# Mutating an antibody Fv against a bacterial glutaredoxin family protein

The binder covered a patch of helices and loops on its target, a bacterial glutaredoxin family protein. This surface mixed aliphatic and aromatic side chains with polar groups able to form hydrogen bonds. All structures and binding effects described here were computed, not measured.

Target sequence: MDKKIKMYALSTCIYCQNAKAWFADKNIEYDCVDVDLLEEGKKFSVLKEIKEKVGMVSFPTIFIGDTVIKGYQPEHYKEALGL

Starting design: VH: DVQLQESGPSLVKPSQTLSLTCSVTGDSITLGAWSWIRKFPGNRLEYMGYVDYNGRTHYNPSLKSRISITRDTSKNQYYLDLNSVTTEDTATYYCANGLLEYWGQGTLVTVSA VL: DIVLTQSPATLSVTPGNSVSLSCRASQSVLNNLHWYQQKSHESPRLLIKFASTRESGIPSRFSGSGSGTDFTLSINSVETEDFGMYFCQQFRGLPLTFGGGTKLEIK

Backbone model:
């Protein structure tokens, strides 16, 4: 599967850690940004980007190709990845 | 450096509401999830629940509907309310961040007549 | 609830010797497991996060291994300051749960 995977997360969020663990267990490579660990200027910029692209800010927010999945939803991850 | 400090009464009468405050310094609580945990006599730890960045909560079912966790981002504080306490609620209460990496020092709350 | 069972309940050791503490989960928690040390009158101290990653500032004699349902905390060459309680804690399922603890004491 060659779809690009981007995750926006919070380092203290249990649902974010569940999602990270799911991808790691499946040996699926993904790019992750822990938004709470960013410098304040970049943090604001990223939150604005999420709200503009998704309509709301929630974590985790995961992009699989053109699909946006909010929250820990492994069945939706499987579907988006064609698994 | 994130620091958490519990505050509130050390003695509560049965049937009253136990109310505790966690004051957080060194980081904003706005984007985080923030937890309450208690340790009973005999070293048993119980996770009580959390409040997250959207104000959403998850409570341990063992507490039924007696628990409320709220936050005030303007004060950088979050709160525990435990209703209708009994002597079985006597414990050391801890606040902690969402993955329980940083803990407050704990505050002993005794429930007795 | 995901039940964590720690064994043994008490472990007596002479300083300088090595020990292993067991934590078993009632269902898979993948690597979503932390290990804590708690000494008398102190808050829990995070030792190992995500089953095997040592927290900053934790001595290298502490290590964690395992995944899924079976986890081990190892302490090589136990020092006198290591005596106290050790807890495992899972964060895969809600509510978060803790093991019952292992007391590490001087032999």
């Amino acid at each position: 599967m060659d779809k690009k995977i981007k995750m926006y997360a919070l380092s203290t969020c249990i649902y974010c850690q569940n999602a990270k663990a799911w991808f790691a267990d499946k040996n699926i490579e993904y790019d992750c940004v822990d938004v709470d660990l960013l410098e304040e200027g970049k943090k604001f910029s990223v939150l604005k980007e999420i709200k503009e692209k998704v309509g709301m800010v929630s974590f985790p927010t995961i992009f699989i190709g053109d699909t946006v999945i909010k929250g820990y939803q492994p069945e939706h991850y499987k579907e988006a990845l064609g698994l | 450096d994130v620091q958490l400090q519990e505050s509130g009464p050390s003695l509560v009468k049965p049937s009253q509401t136990l109310s505790l405050t966690c004051s957080v310094t060194g980081d904003s609580i706005t984007l985080g999830a923030w937890s309450w945990i208690r340790k009973f006599p005999g070293n048993r730890l119980e996770y009580m629940g959390y409040v997250d960045y959207n104000g959403r909560t998850h409570y341990n079912p063992s507490l039924k509907s007696r628990i409320s966790i709220t936050r005030d981002t303007s004060k950088n504080q979050y709160y525990l309310d435990l209703n209708s306490v009994t002597t079985e609620d006597t414990a050391t209460y801890y606040c902690a961040n969402g993955l329980l990496e940083y803990w407050g020092q704990g505050t002993l709350v005794t429930v007795s007549a | 609830d995901i039940v964590l069972t720690q064994s043994p309940a008490t472990l007596s050791v002479t300083p300088g010797n090595s020990v292993s503490l067991s934590c078993r989960a009632s269902q898979s928690v993948l690597n979503n497991l932390h290990w804590y040390q708690q000494k008398s009158h102190e808050s829990p101290r995070l030792l190992i996060k995500f089953a095997s990653t040592r927290e900053s500032g934790i001595p290298s004699r502490f290590s964690g291994s395992g995944s899924g349902t079976d986890f081990t905390l190892s302490i090589n060459s136990v020092e006198t300051e290591d005596f106290g309680m050790y807890f495992c804690q899972q964060f895969r399922g809600l509510p978060l749960t803790f093991g019952g603890g292992t007391k590490l004491e001087i032999k």

HC and LC denote the binder's heavy and light chains, each numbered sequentially. Every variant was made from the best design so far and compared with it.

## LC R92→H

LC R92, in CDR-L3, hydrogen-bonded to target N18 and Y72. The mutation was predicted to be severely damaging and was dropped. No reliable pose emerged, perhaps because histidine lacks the reach of arginine's long, flexible side chain.

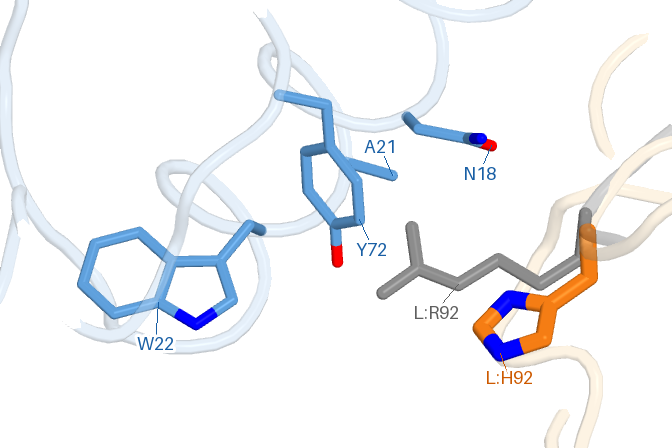
LC R92→H, overlaid on the earlier pose near target N18 and Y72, with the old side chain gray, the new one orange and target residues blue. Each close-up shows one of several predicted models, with close polar atoms joined by dashes; a bond that most other predictions lack is treated as absent in the text.

## HC L99→N / LC R92→H

The same histidine was paired with a mutation in CDR-H3, where HC L99 lay against target T12, I14 and Q17. The prediction was damaging, and the pose was uncertain. Asparagine offers less nonpolar surface than leucine, but histidine had already been costly alone, so the loss could not be pinned on HC N99.

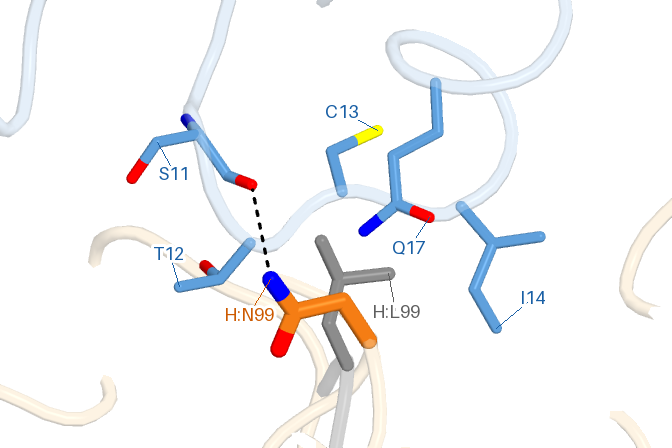
HC L99→N beside target T12, I14 and Q17.

## HC Y53→E

In CDR-H2, HC Y53 rested on target L10, S58 and F59 and hydrogen-bonded to the F59 backbone. Glutamate here was predicted to be damaging. The complex could not be modelled confidently; a charged group probably made a poor neighbour for leucine and phenylalanine.

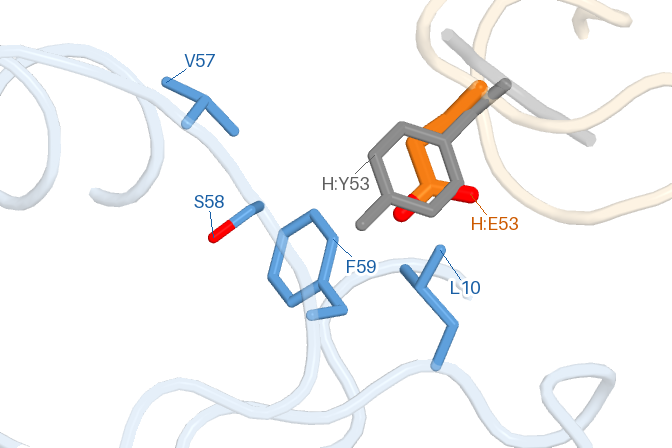
HC Y53→E near target L10, S58 and F59.

## HC Y53→N

Asparagine next replaced the same tyrosine beside target L10, S58 and F59. It too came out as damaging in the prediction, without a dependable pose. Since a neutral residue also lost ground, charge was unlikely to be the whole problem: both replacements gave up the ring and its well-placed hydroxyl.

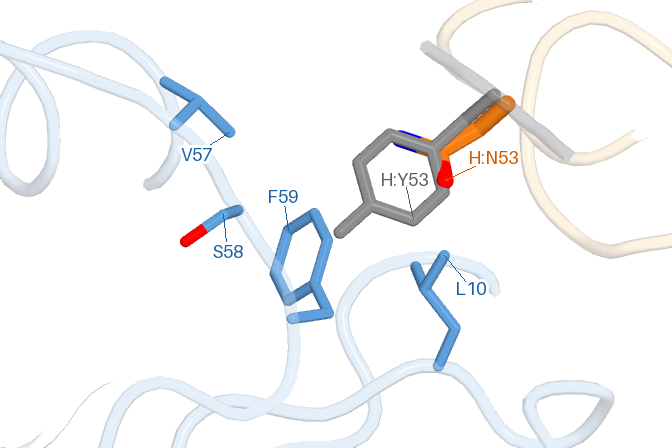
HC Y53→N with target L10, S58 and F59.

## HC A33→Y / HC Y50→M

HC A33, in CDR-H1, only grazed target T12, and HC Y50, in CDR-H2, only grazed target Y15. The pair was predicted to be strongly advantageous and became the best design so far.

HC Y33 packed against target T12, C13 and Y15 and made a backbone hydrogen bond to T12, while HC M50 had no lasting contact. The ring plausibly filled space that alanine had left empty, although neither mutation was tested alone.

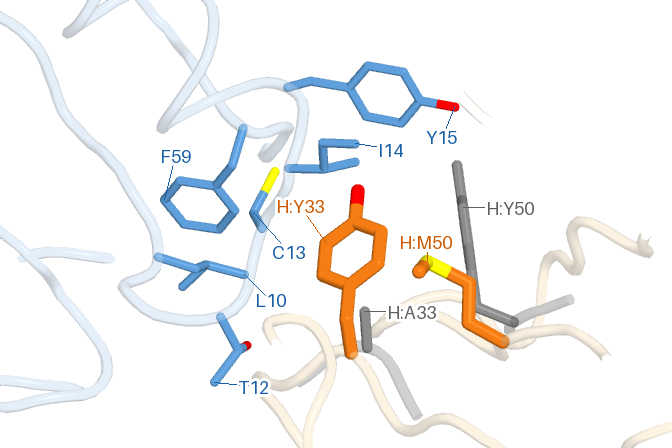
HC A33→Y / HC Y50→M around target T12, C13 and Y15.

## HC L31→M / HC G32→Y / HC Y33→I / LC L96→V

HC L31 leaned on target K43, and HC Y33 covered target T12, C13 and Y15. HC G32 and LC L96 brushed target T12 and I14, respectively. A severely damaging effect was predicted, and no trustworthy pose was found. Losing the new ring or crowding the glycine's position could each have contributed.

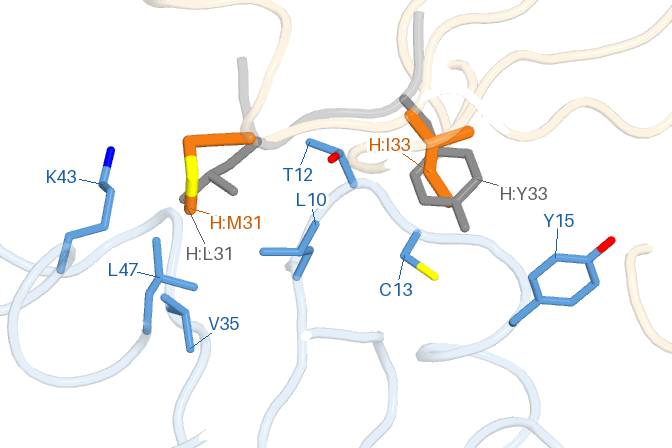
HC L31→M and HC Y33→I near target T12, C13, Y15 and K43.

## LC N32→L

LC N32, in CDR-L1, formed a hydrogen bond with target N18. Leucine was predicted to be advantageous, and this variant became the best design so far.

LC L32 packed against target N18 and A21. Nearby, LC F91 gained a backbone hydrogen bond to N18, and LC R92 traded its bond to that residue's backbone for another bond to N18. Nonpolar cover apparently suited this stretch of helix, with neighbours meeting its polar needs.

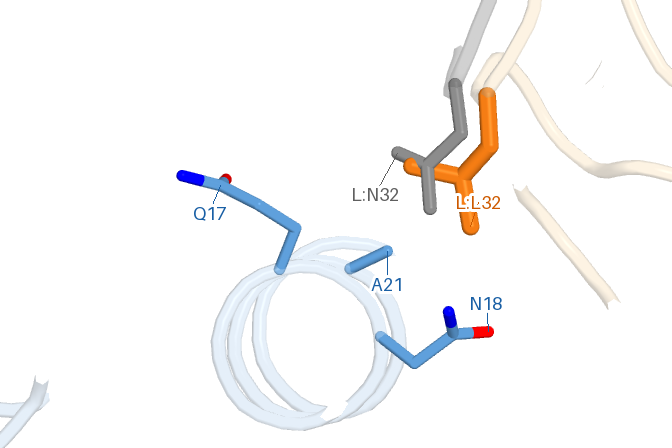
LC N32→L beside target Q17, N18 and A21.

## HC Y33→F / HC Y53→N / HC G98→F / LC L30→I

The two tyrosines held the target patches around C13 and F59. HC G98 skimmed target T12, and LC L30 touched target A21. This combination was predicted to be severely damaging and left the pose unresolved. Because HC Y53→N had already been unfavorable alone, the result said little about whether HC Y33 needed its hydroxyl.

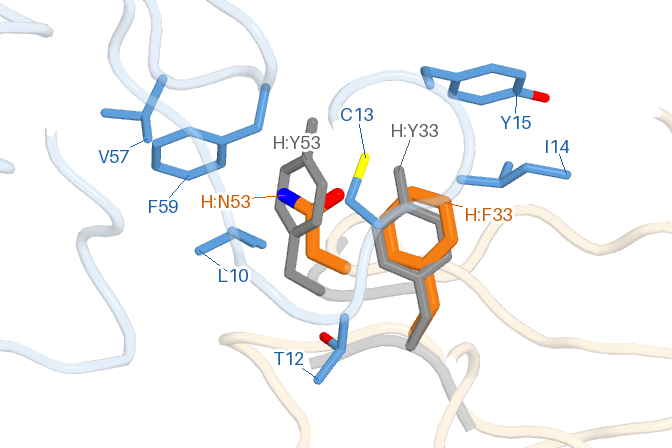
HC Y33→F and HC Y53→N near target L10, T12, Y15 and F59.

## HC L31→A / HC G98→H / LC G93→A / LC L94→M

HC L31 packed against target K43 and L47, and LC L94 against target I14. The glycines, HC G98 and LC G93, lightly touched target T12 and I14, respectively. Modelling rated the set as severely damaging and gave no convincing pose. Shortening HC L31 may have removed packing, while side chains at the glycines may have strained their loops.

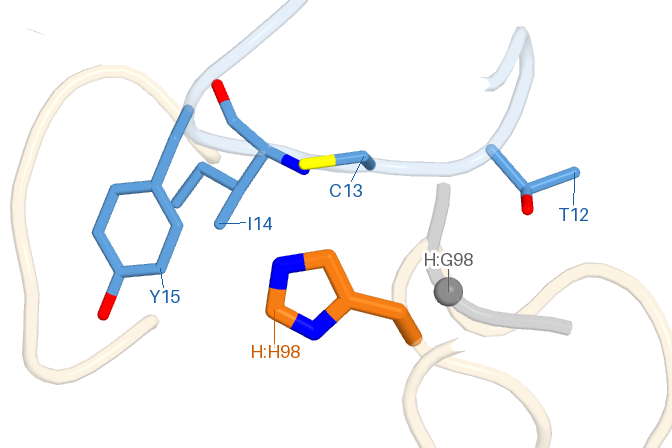
HC G98→H near target T12, C13 and I14.

## HC Y53→R / LC R92→T

HC Y53 bonded to the backbone of target F59, and LC R92 to target N18 and Y72. Replacing both was predicted to be severely damaging. With no secure pose, the likeliest reading was that two separate anchors had been weakened at once.

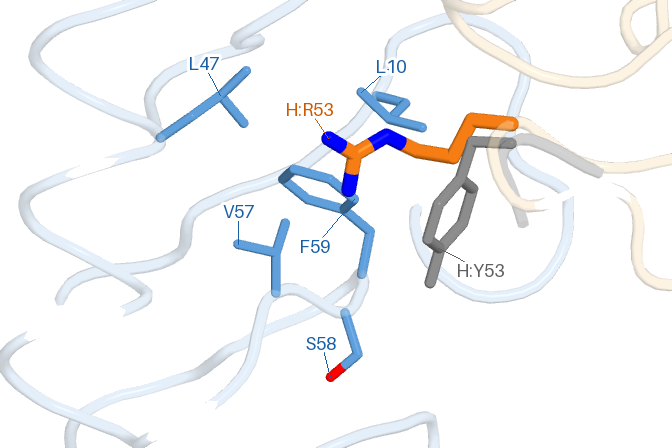
HC Y53→R, overlaid on the earlier pose near target L10, S58 and F59.

## HC T30→E / HC M50→Y / HC E101→M / LC F91→N

None of the three HC residues had a stable target contact. LC F91 packed against target I14 and Q17 and made a backbone hydrogen bond to target N18. Together the mutations were predicted to be advantageous, and all were carried forward.

LC N91 kept the backbone bond and the packing on target Q17, and added a hydrogen bond to Q17. The restored HC Y50 hydrogen-bonded to target Y15, HC M101 grazed Q17, and HC E30 made no steady contact. Elsewhere, HC L99 reached target C13 and LC L32 reached Q17, while LC R92 lost its backbone bond to N18. Better polar pairing may explain the gain, but no single mutation could be credited.

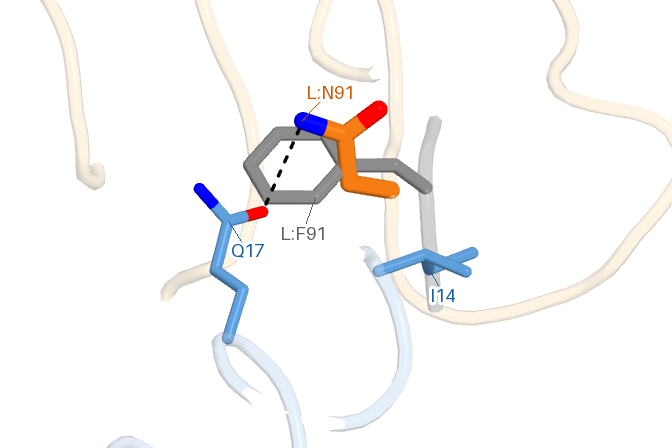
LC F91→N beside target I14 and Q17.

## HC G32→F / HC L99→A / LC G93→Q / LC L94→F

HC L99 now spanned target T12, C13, I14 and Q17, and LC L94 lay on target I14 and Y15. HC G32 and LC G93 had only glancing contacts with T12 and I14, respectively. The predicted effect was severely damaging, with no credible pose. Alanine could have left a cavity, and the three larger residues could have crowded the interface.

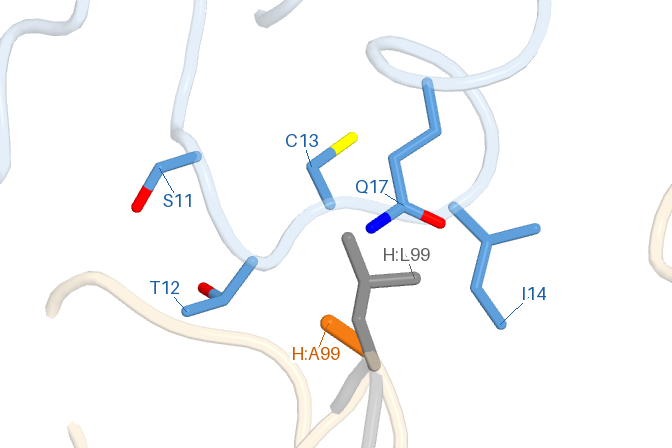
HC L99→A near target T12, C13, I14 and Q17.

## HC L31→Q / HC Y50→F / HC Y53→F / HC G98→R

HC Y50 and HC Y53 hydrogen-bonded to target Y15 and F59, respectively. HC L31 covered target K43 and L47, and HC G98 sat at the edge of target T12. This variant was predicted to be severely damaging, and its placement was uncertain. Phenylalanine lacks tyrosine's hydrogen-bonding hydroxyl, but the other two mutations might equally have caused the loss.

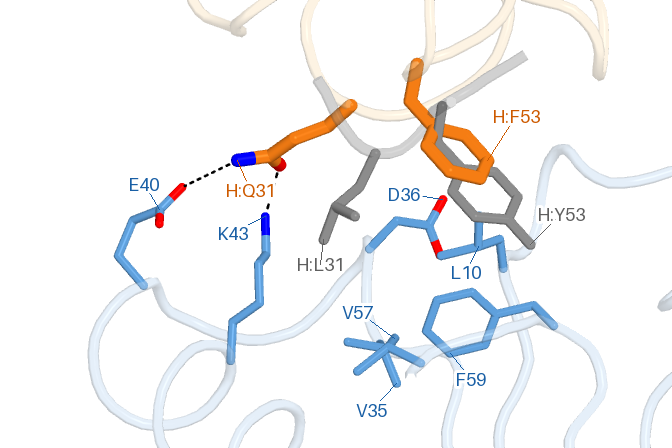
HC Y53→F and HC L31→Q near target L10, K43 and F59.

## HC L31→N

Here the leucine against target K43 and L47 was changed alone. The prediction was severely damaging.

HC N31 hydrogen-bonded to target K43 but no longer packed on it or on L47. LC R92 regained its backbone bond to target N18, and LC N91 lost its packing on target Q17. An exposed hydrogen bond competes with water, and this one probably could not repay the lost nonpolar contact.

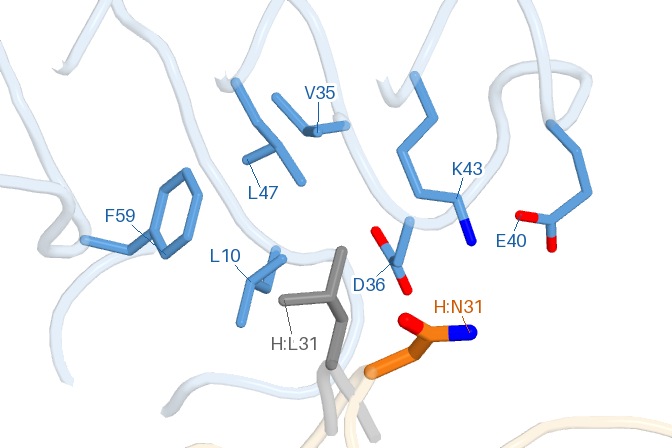
HC L31→N beside target K43 and L47.

## HC G32→R / HC Y53→W / HC L99→Y / LC N31→E

HC Y53 and HC L99 packed around target F59 and I14, respectively, while HC G32 brushed target T12 and LC N31 brushed target A21. The four mutations were predicted to be severely damaging and yielded no reliable pose. All three HC replacements added bulk, so overcrowding was one possible cause.

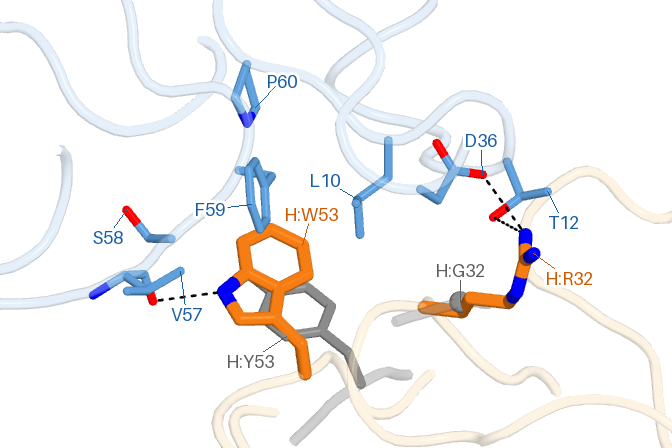
HC Y53→W and HC G32→R near target L10, T12 and F59.

## HC G98→S

HC G98 made only marginal contact with target T12. Small as the change was, serine was predicted to be severely damaging.

HC S98 packed on T12, but the adjacent HC L99 lost its hold on target C13 and I14. Glycine probably allowed a loop shape or close approach that seated the leucine. That would also fit the losses in variants carrying phenylalanine, histidine or arginine here.

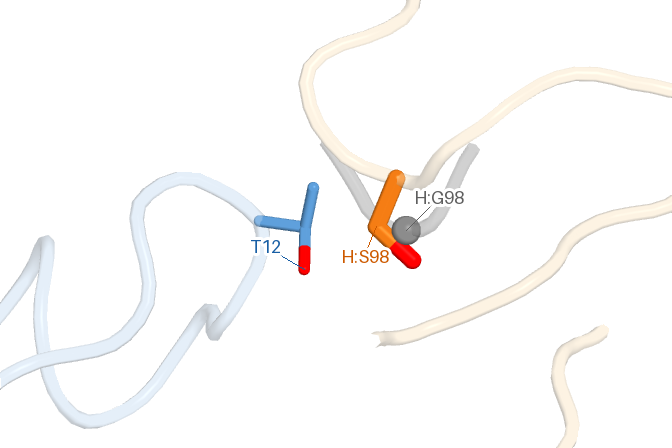
HC G98→S next to target T12.

## HC Y53→R / LC F50→M

HC Y53 sat on target L10, S58 and F59, and LC F50, in CDR-L2, on target Q17. Exchanging both rings was predicted to be severely damaging.

HC R53 kept only the packing on F59, without the hydrogen bond. LC M50 touched target Q17 and A21, and HC Y50 and LC L96 gained packing on target I14. However, LC N91 lost its packing on Q17, and LC R92 lost hydrogen bonds to target N18 and Y72. The new contacts seemingly could not make up for weakened anchors on both chains.

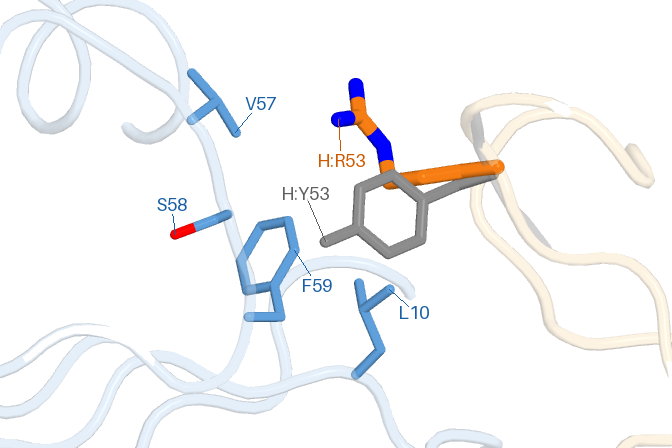
HC Y53→R near target L10, S58 and F59.

## The final design

The best design overall carried HC T30→E / HC A33→Y / HC E101→M / LC N32→L / LC F91→N, with HC Y50 back to its starting identity. Its interface was modelled with confidence, and the combined mutations were predicted to be strongly advantageous over the start.

Final design: VH: DVQLQESGPSLVKPSQTLSLTCSVTGDSIELGYWSWIRKFPGNRLEYMGYVDYNGRTHYNPSLKSRISITRDTSKNQYYLDLNSVTTEDTATYYCANGLLMYWGQGTLVTVSA VL: DIVLTQSPATLSVTPGNSVSLSCRASQSVLNLLHWYQQKSHESPRLLIKFASTRESGIPSRFSGSGSGTDFTLSINSVETEDFGMYFCQQNRGLPLTFGGGTKLEIK

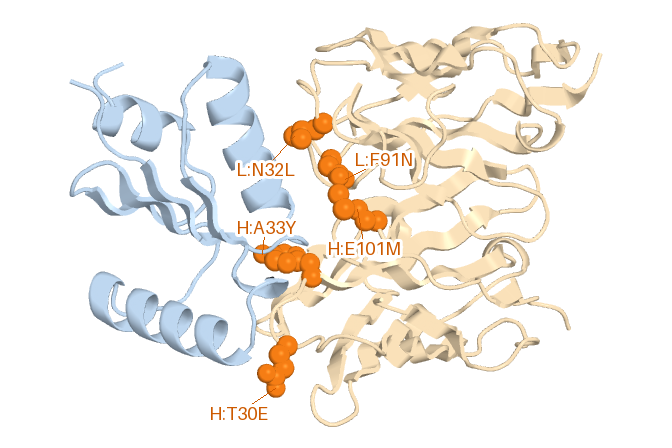
The final complex, with the target pale blue, the binder pale orange and side chains that differ from the start as orange spheres.

## What this target wants from a binder

The predictions favored close packing over target T12 to Y15, supplied by tyrosine at HC 33 and leucines at HC 99 and LC 94, with HC N97 touching T12 and HC Y50 bonding to Y15. Beside this patch, they favored tyrosine at HC 53 for target L10, S58 and F59, and leucine at HC 31 for target K43 and L47.

Along the target helix bearing Q17, N18 and A21, the preferred design combined packing from LC L32 and LC F50 with hydrogen bonds from LC N91 and LC R92, whose long side chain also reached target Y72. Support was firmest for HC L31, HC Y53, HC G98, LC L32 and LC R92, each tested by a single mutation.

The predictions argued against trading the packing of HC L31 or HC Y53 for a small polar group, shortening LC R92, or giving HC G98 a side chain. Variants replacing HC G32 or LC G93 also fared poorly, though always with other mutations present. A lightly touching residue was therefore not necessarily a free position, and a new contact could cost its neighbours more than it added.